Mutations in an antibody Fv designed against a bacterial YCII-related protein

The target, a bacterial YCII-related domain-containing protein, has the sequence: MEFFCYHRDRPGSLPLREKLLEEHWSYMDRFSLIARGPTFGGDVLAGSVHIVDVPDAAAARAFAFDEPCYQAGAYRDVLVRRWRNVLGRTMWDFPGAGGHLVLGFGCGEPVDLQPVRADGLVAYGPLLSDDGSQWLGTAALVRSEDPAAVLSVDRYDAVEVHDWQPGGRR

The starting Fv has these heavy and light variable domains: VH: QVQLVQSGAEVKKPGASVKVSCKASGYALHIYATGWFRQAPGQGLEWIGDILPLYGRINYNEIFKGKATMTADTSTNTAYMELSSLRSEDTAVYYCSRRDDETRGLYWGQGTLVTVSS VL: DIQMTQRPDSLSASVGDRVTMSCKSSQSLLDLFDKKNLLTWYQQKPGQPPKLLIYWASNRESGVPDRFSGSGSGTDFTFTISSLQPEDIATYYCQNAYSASSTFGQGTKVEIK

Structure prediction before any mutation:
Amino acid sequence: MEFFCYHRDRPGSLPLREKLLEEHWSYMDRFSLIARGPTFGGDVLAGSVHIVDVPDAAAARAFAFDEPCYQAGAYRDVLVRRWRNVLGRTMWDFPGAGGHLVLGFGCGEPVDLQPVRADGLVAYGPLLSDDGSQWLGTAALVRSEDPAAVLSVDRYDAVEVHDWQPGGRR
Amino acid sequence: QVQLVQSGAEVKKPGASVKVSCKASGYALHIYATGWFRQAPGQGLEWIGDILPLYGRINYNEIFKGKATMTADTSTNTAYMELSSLRSEDTAVYYCSRRDDETRGLYWGQGTLVTVSS
Amino acid sequence: DIQMTQRPDSLSASVGDRVTMSCKSSQSLLDLFDKKNLLTWYQQKPGQPPKLLIYWASNRESGVPDRFSGSGSGTDFTFTISSLQPEDIATYYCQNAYSASSTFGQGTKVEIK
């Protein structure tokens, strides 16, 4: 079962994340990831994405909360959502430079269940409730000059776009 | 205390290059973003770009792509900005800065005057 | 890009006067997660680098005199010197700290009559 996990940095987190970098990598080596990497607003660290394959929602929360930087207080919160891998692949199937995280938050009638434009997609899928019964938005990793265009932006309550780069060991 | 000490003033001819250094003390340059700005005589501050070595990130203002090159040497705790194909319009004071990742405020080097004259 | 507009471009006042200048951004600088307005004020004297005075729109940097203050939210911000001193002759800049393309206002030059 796949889950989108997005840890959001506290102000001043950089020294702590640098100190714990190897511990973080060793932790992540224990899990099957679809995608990963830090997010930014330019030169400002915003968060850390991990799309993980785990048995259930409880395992996804344990994964997100037991993470060394989270335990050390580097993050203000974490978003955990069930997520469906529409592309059926990992970020390592399409190695490359960084791109963008695009998050659409919504409720009610689902939209964007399939990508309209496929160019530059690294990961794409709906955000769902734990049991998969409710549509809660869309999360995508994309390499594009117009990243927000992967979503029908006016159909969401909020849309976030962050710079993203592939994470993990070099 | 956080300090940024820049290399001295330079006089260059059009077409030359200049490389400005920015030595950090009181913190590890590797961890934090270093920004570069310029200020022409009587003008405001213009962003050139920034570099964050921990993540290998480099961001340029579009108008400086191909003209400016930023690097960092973590072993000497020093950042560099090189400006190529100098023109008289590049005459300015060049500043490095460190962004405080908590407040997002900038702490500045003393500036390096680059004069480009024929 | 977020555009930053300062007013006035210059002002002249007497020692002891209250001095006020404004900064307007083309987009909100309010960070919704931390509830902080990511706007910074700097003082720059001739031949010197900018000096940080105010961060998060209203917080004084350590060592900055109490006569300097900032206020405002969203897109509209104000910087005030409560009692102008001779050493306050400088240009004052606001800066967008919300986005990476660090944009500054054009500056407000303060002189003494």

Numbering is sequential along each chain rather than by an antibody scheme. Fv residues are marked heavy or light; all others belong to the target. The site comprises a loop and helix running from Pro11 to Glu18, a strand-loop-strand segment from Pro38 to Leu45, and Arg8, Arg76, Asp163 and Gln165. The heavy chain covers most of it, while light CDR-L1 meets Arg8 and Arg76. All structures and binding effects described here are computed, not measured. Each candidate is made from, and compared with, the working design, the best found up to that point.

1. This candidate changes heavy isoleucine 31 to asparagine in CDR-H1 and heavy aspartate 101 to glycine in CDR-H3. Both original residues rest against Leu14, and the aspartate also touches Gly12 and hydrogen-bonds to the Leu14 backbone. Predicted affinity is far lower, so neither mutation is kept. The Fv cannot be placed reliably on the target. Losing cover around Leu14 is a plausible cause, though the mutations cannot be judged separately.

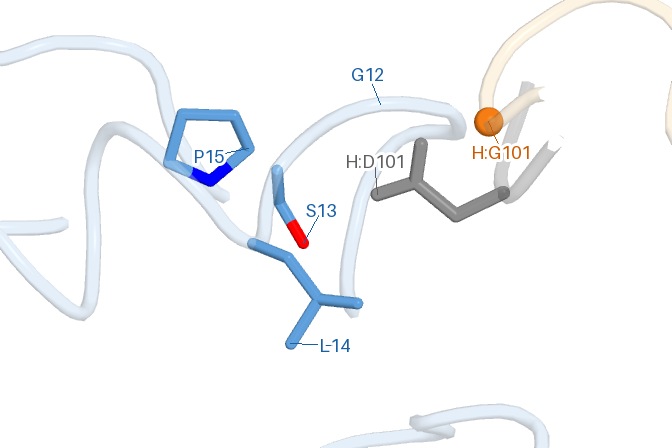
Heavy aspartate 101 to glycine, laid onto the earlier pose near Gly12 and Leu14, with the old side chain gray, the new residue orange and the target's residues blue. The close-ups each come from a single predicted structure, whose polar contacts are dashed; a bond that most other predictions lack is treated as absent in the text.

2. The mutation is heavy leucine 52 to phenylalanine, in CDR-H2, where the leucine only grazes Phe40 and Asp43. Predicted affinity is higher, and this becomes the working design. The ring packs against Leu14 and Phe40, probably filling a hydrophobic gap that leucine cannot span. Nearby, heavy His30 gains a hydrogen bond to Glu18, while heavy Leu54 loses contact with that glutamate.

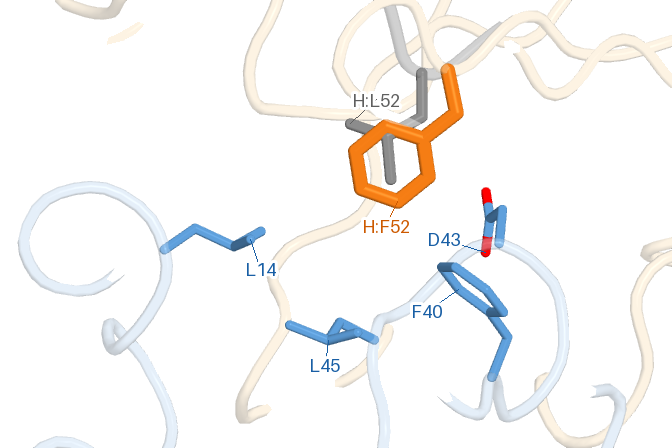
Heavy leucine 52 to phenylalanine, with Leu14, Phe40, Asp43 and Leu45.

3. In CDR-L1, the candidate takes light phenylalanine 33 to glutamine, replacing a ring that lies against Arg8, Phe105 and Glu160. The result is higher predicted affinity, and the mutation is carried forward. Glutamine keeps the Arg8 contact and hydrogen-bonds to His162. This largely polar patch seems better served by an amide, which can donate and accept hydrogen bonds, than by a nonpolar ring.

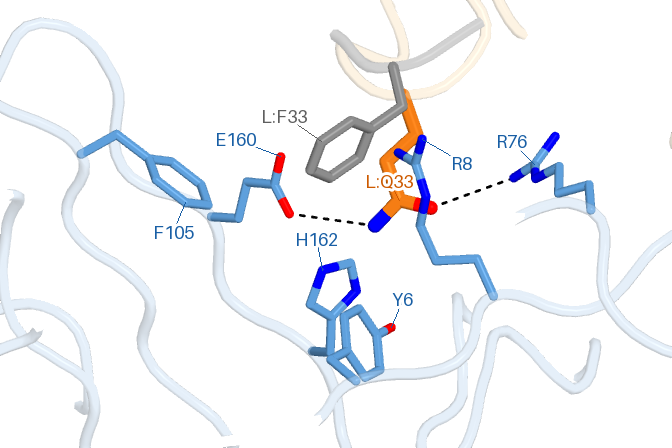
Light phenylalanine 33 to glutamine, with Tyr6, Arg8, Arg76, Phe105, Glu160 and His162.

4. Changing light serine 99 to threonine alters a CDR-L3 residue that brushes Gly42. Predicted affinity is essentially unchanged, and the serine stays. Threonine makes the same faint contact, so its extra methyl group apparently finds nothing to pack against.

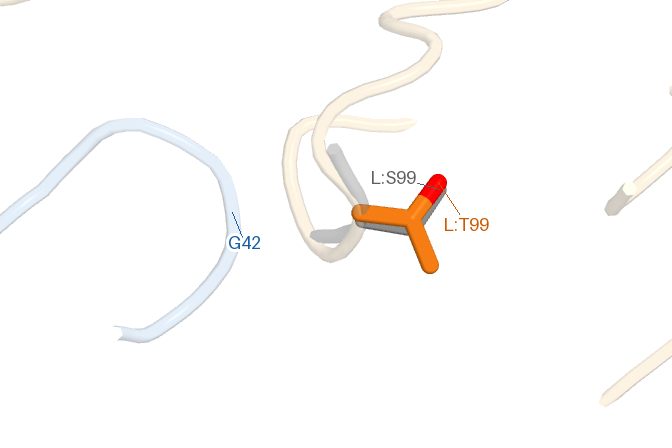
Light serine 99 to threonine, beside Gly42.

5. The neighboring mutation, light tyrosine 98 to leucine, replaces a residue in marginal contact with Gly41 and Gly42. The working design stands, as predicted affinity is about the same. Leucine skims the same glycines, suggesting that neither the ring nor its hydroxyl contributes much.

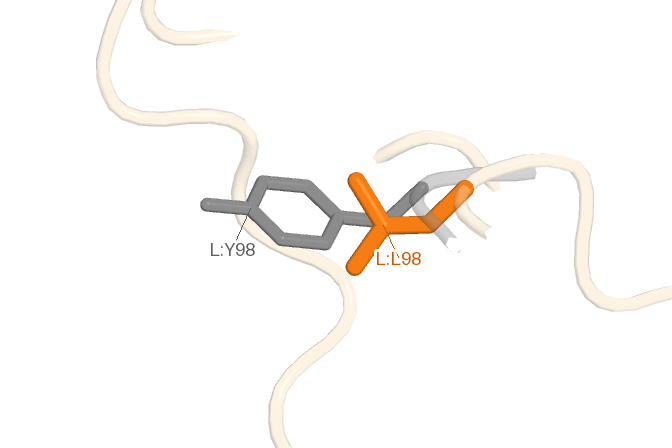
Light tyrosine 98 to leucine, with no target residue close enough to be drawn.

6. Here heavy tyrosine 55 to lysine is combined with light tyrosine 98 to leucine. The heavy tyrosine, in CDR-H2, packs against Leu14, Pro38, Phe40 and Leu45, with a backbone hydrogen bond to Gln165; the light one skims Gly41 and Gly42. Predicted affinity is much lower, and the pair is dropped. No dependable binding geometry emerges. Since the light mutation is neutral alone, the likely cause is the lysine, which puts a flexible, charged chain on a hydrophobic surface.

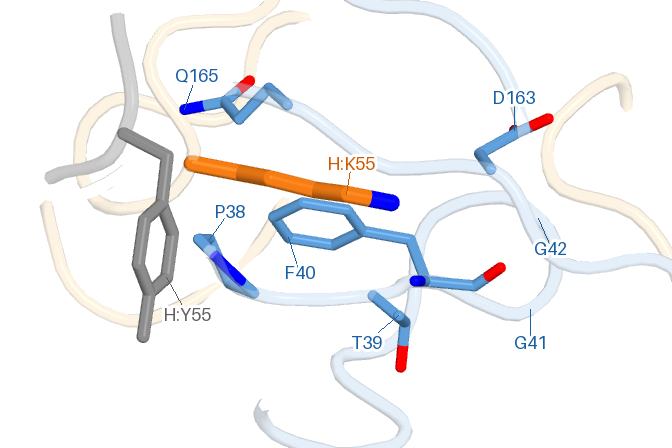
Heavy tyrosine 55 to lysine, laid onto the earlier pose near Pro38, Phe40 and Gln165.

7. Another CDR-H2 mutation, heavy proline 53 to leucine, concerns a residue with no persistent target contact. There is little change in predicted affinity, and the proline is retained. Leucine also stays clear of the target. Some neighboring contacts shift, but the loop appears not to depend on proline's rigidity.

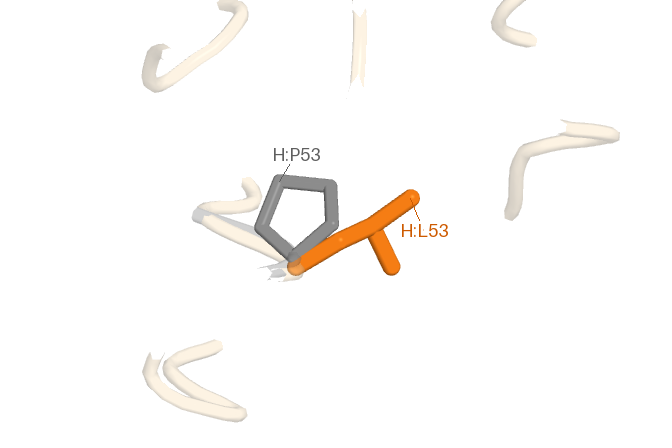
Heavy proline 53 to leucine, with no target residue near enough to be shown.

8. This candidate pairs heavy aspartate 50 to asparagine with heavy arginine 99 to tyrosine. The aspartate, in CDR-H2, sits near the similarly charged Asp43; the arginine, in CDR-H3, forms a salt bridge with Asp43 and packs against it and Val44. Predicted affinity is lower, and neither is adopted. The asparagine hydrogen-bonds to Asp43, but the tyrosine makes no lasting contact. The lost salt bridge may outweigh the relief of repulsion, though this candidate alone cannot separate the effects.

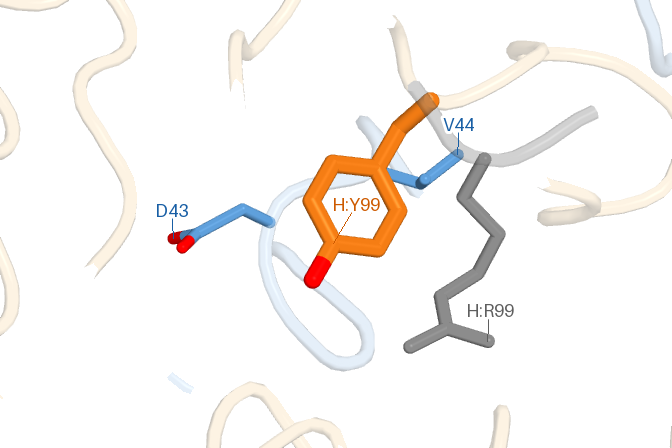
Heavy arginine 99 to tyrosine, with Asp43 and Val44.

9. In CDR-H2, heavy arginine 57 to tyrosine replaces a side chain that lies against Phe40, hydrogen-bonds to Gln165 and forms a salt bridge with Asp163. The candidate has far lower predicted affinity and is set aside. Tyrosine still touches all these residues and hydrogen-bonds to Asp163 and the Gly42 backbone, but the salt bridge is gone, as is the backbone bond from heavy Tyr55 to Gln165. Neutral contacts seem a poor substitute for a charge pair here.

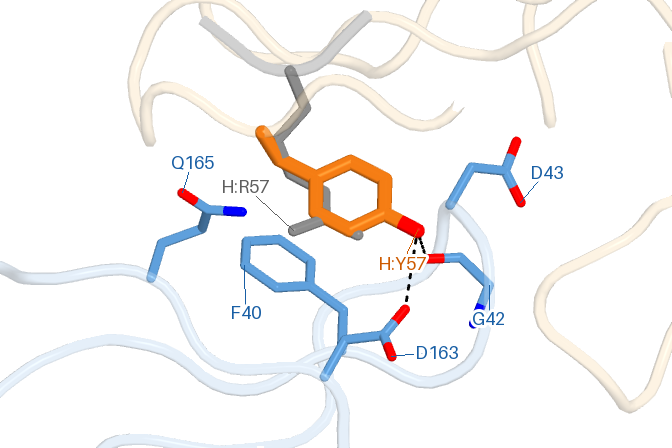
Heavy arginine 57 to tyrosine, with Phe40, Gly42, Asp43, Asp163 and Gln165.

10. The mutation heavy leucine 54 to glutamate affects a CDR-H2 residue that now only grazes Leu14. With predicted affinity lower, the working design keeps its leucine. The new carboxylate lies close to Glu18, where repulsion is the probable penalty, and heavy Tyr55 loses its contact with Leu14.

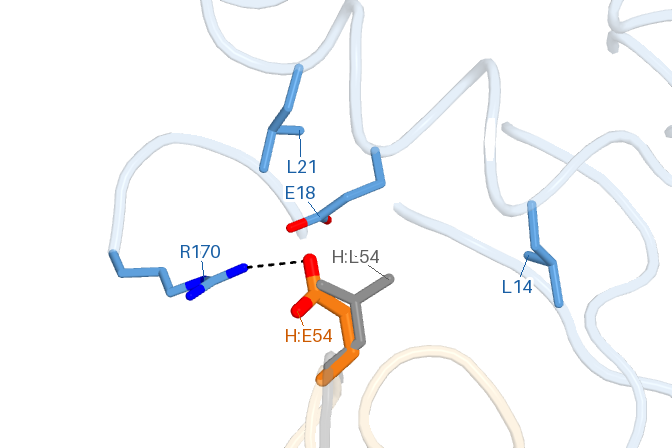
Heavy leucine 54 to glutamate, with Leu14, Glu18, Leu21 and Arg170.

11. In CDR-H3, heavy arginine 104 to isoleucine replaces a side chain resting on Val44. Predicted affinity comes out lower, and the mutation is discarded. Isoleucine makes no stable contact, and the hydrogen bond from light Gln33 to His162 also disappears. Although hydrophobic, the shorter, branched side chain probably cannot reach the valine.

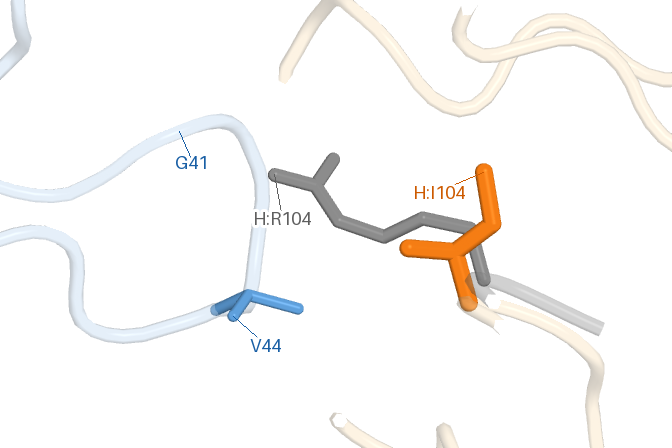
Heavy arginine 104 to isoleucine, with Gly41 and Val44.

12. This candidate changes heavy tyrosine 55 to arginine, at the position that covers Leu14, Pro38, Phe40 and Leu45. Predicted affinity is far lower, so the tyrosine remains. Arginine forms salt bridges with Asp43 and Asp163 and hydrogen-bonds to Gln165, but of the hydrophobic cluster it touches only Phe40, which heavy Arg57 now leaves. As with lysine, positive charge apparently cannot replace the ring's packing.

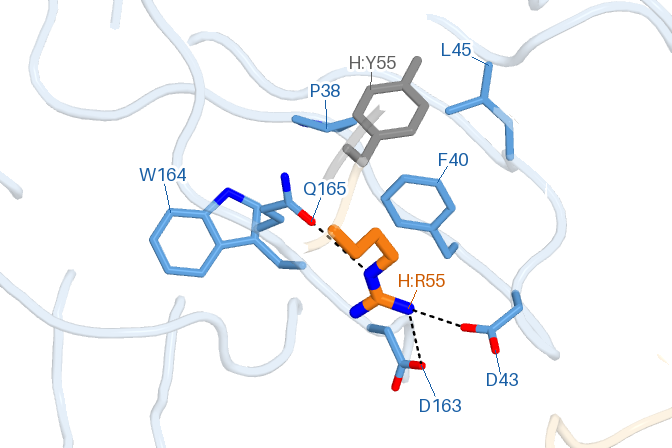
Heavy tyrosine 55 to arginine, with Pro38, Phe40, Asp43, Leu45, Asp163 and Gln165.

13. Now heavy aspartate 50 to asparagine is made alone, removing the negative charge beside Asp43. Predicted affinity holds roughly level, and the mutation is not taken up. Asparagine makes only slight contact with Asp43. The repulsion therefore seems to cost little, and the loss in candidate 8 most likely comes from replacing heavy Arg99.

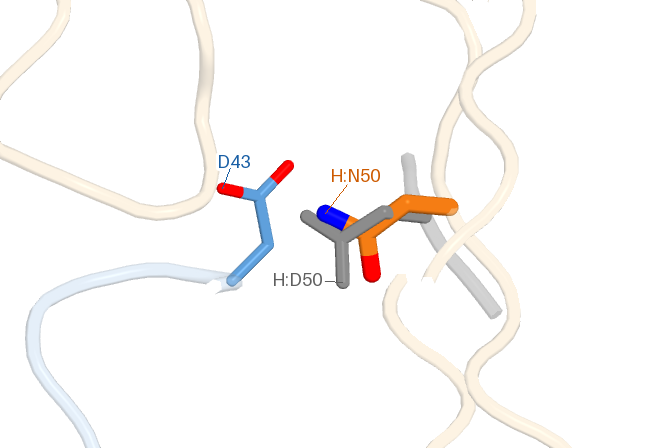
Heavy aspartate 50 to asparagine, beside Asp43.

14. The candidate combines heavy alanine 33 to arginine, in CDR-H1, with heavy arginine 99 to histidine. The alanine packs against Asp43, while the original arginine forms its salt bridge there and touches Val44. Much lower predicted affinity rules out the pair. Histidine makes no sustained contact, and the new arginine merely brushes Gly42, Asp43 and Val44. Although heavy Arg57 picks up a salt bridge to Asp43, the original arrangement is not restored. Either mutation could contribute to the loss.

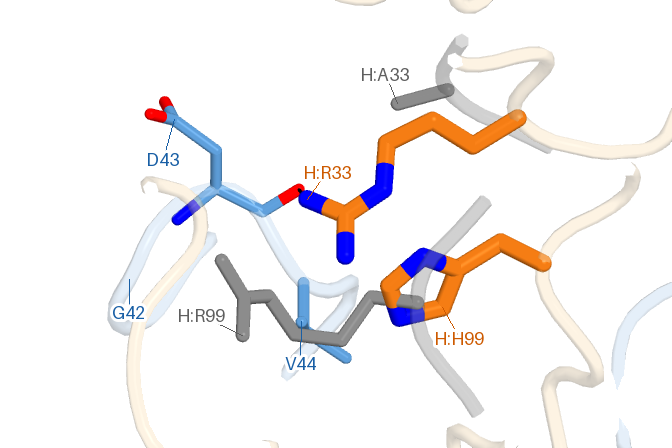
Heavy alanine 33 to arginine and heavy arginine 99 to histidine, with Gly42, Asp43 and Val44.

15. Here heavy leucine 54 to tyrosine accompanies light tyrosine 98 to leucine. The original residues make only faint contacts, the heavy one with Leu14 and the light one with Gly41 and Gly42. Predicted affinity is higher, and both mutations enter the working design. Heavy Tyr54 packs against Leu14 and Glu18, while light Leu98 remains peripheral. Because the light mutation is neutral alone, the gain probably comes from the new ring, which reaches the helix without bringing negative charge.

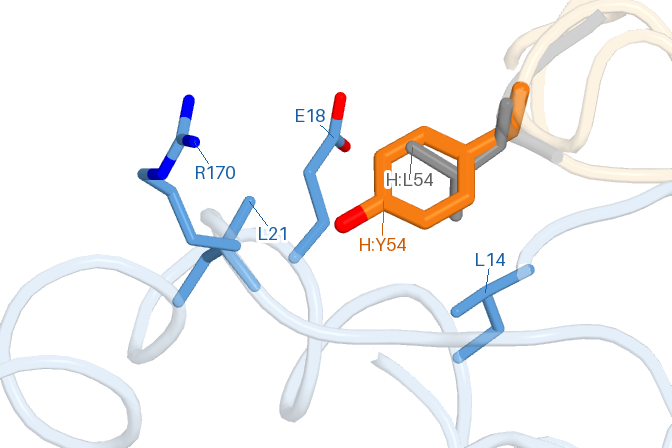
Heavy leucine 54 to tyrosine, with Leu14, Glu18, Leu21 and Arg170.

Candidate 15 is the best design overall, with a confidently modelled interface and far higher predicted affinity than the starting Fv. It carries heavy Phe52, heavy Tyr54, light Gln33 and light Leu98, and its sequences are: VH: QVQLVQSGAEVKKPGASVKVSCKASGYALHIYATGWFRQAPGQGLEWIGDIFPYYGRINYNEIFKGKATMTADTSTNTAYMELSSLRSEDTAVYYCSRRDDETRGLYWGQGTLVTVSS VL: DIQMTQRPDSLSASVGDRVTMSCKSSQSLLDLQDKKNLLTWYQQKPGQPPKLLIYWASNRESGVPDRFSGSGSGTDFTFTISSLQPEDIATYYCQNALSASSTFGQGTKVEIK

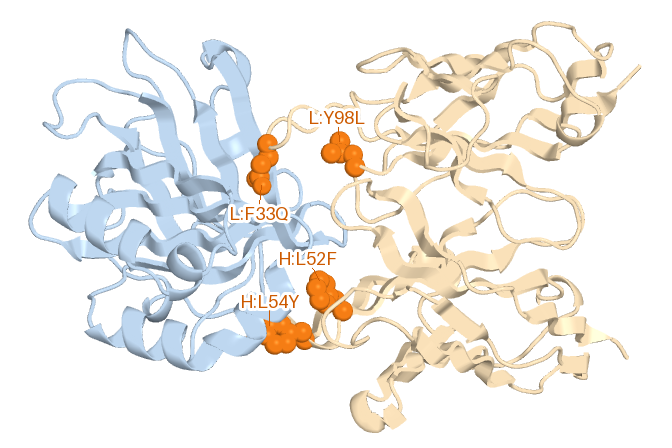
The whole final complex, with the target pale blue, the Fv pale orange and side chains that differ from the start as orange spheres.

Against this target, the predictions favor aromatic side chains at heavy positions 52, 54 and 55, covering Leu14, Pro38, Phe40, Leus45's end of the strand and Glu18. They favor arginine at heavy 57 and 99, paired with Asp163 and Asp43 respectively, and a long side chain such as arginine at heavy 104 to reach Val44. At light 33 they prefer glutamine, which in the final model hydrogen-bonds to Tyr6, His162 and the Ala46 backbone. Heavy 50 and 53 and light 98 and 99 tolerate the substitutions tried, with no clear predicted gain.

The predictions disfavor positive charge in place of the ring at heavy 55, an acid at heavy 54 facing Glu18, and trading the salt-bridging arginines for neutral rings. Heavy Ile31, Ala33 and Asp101 are best left alone, although each is tested only alongside another mutation.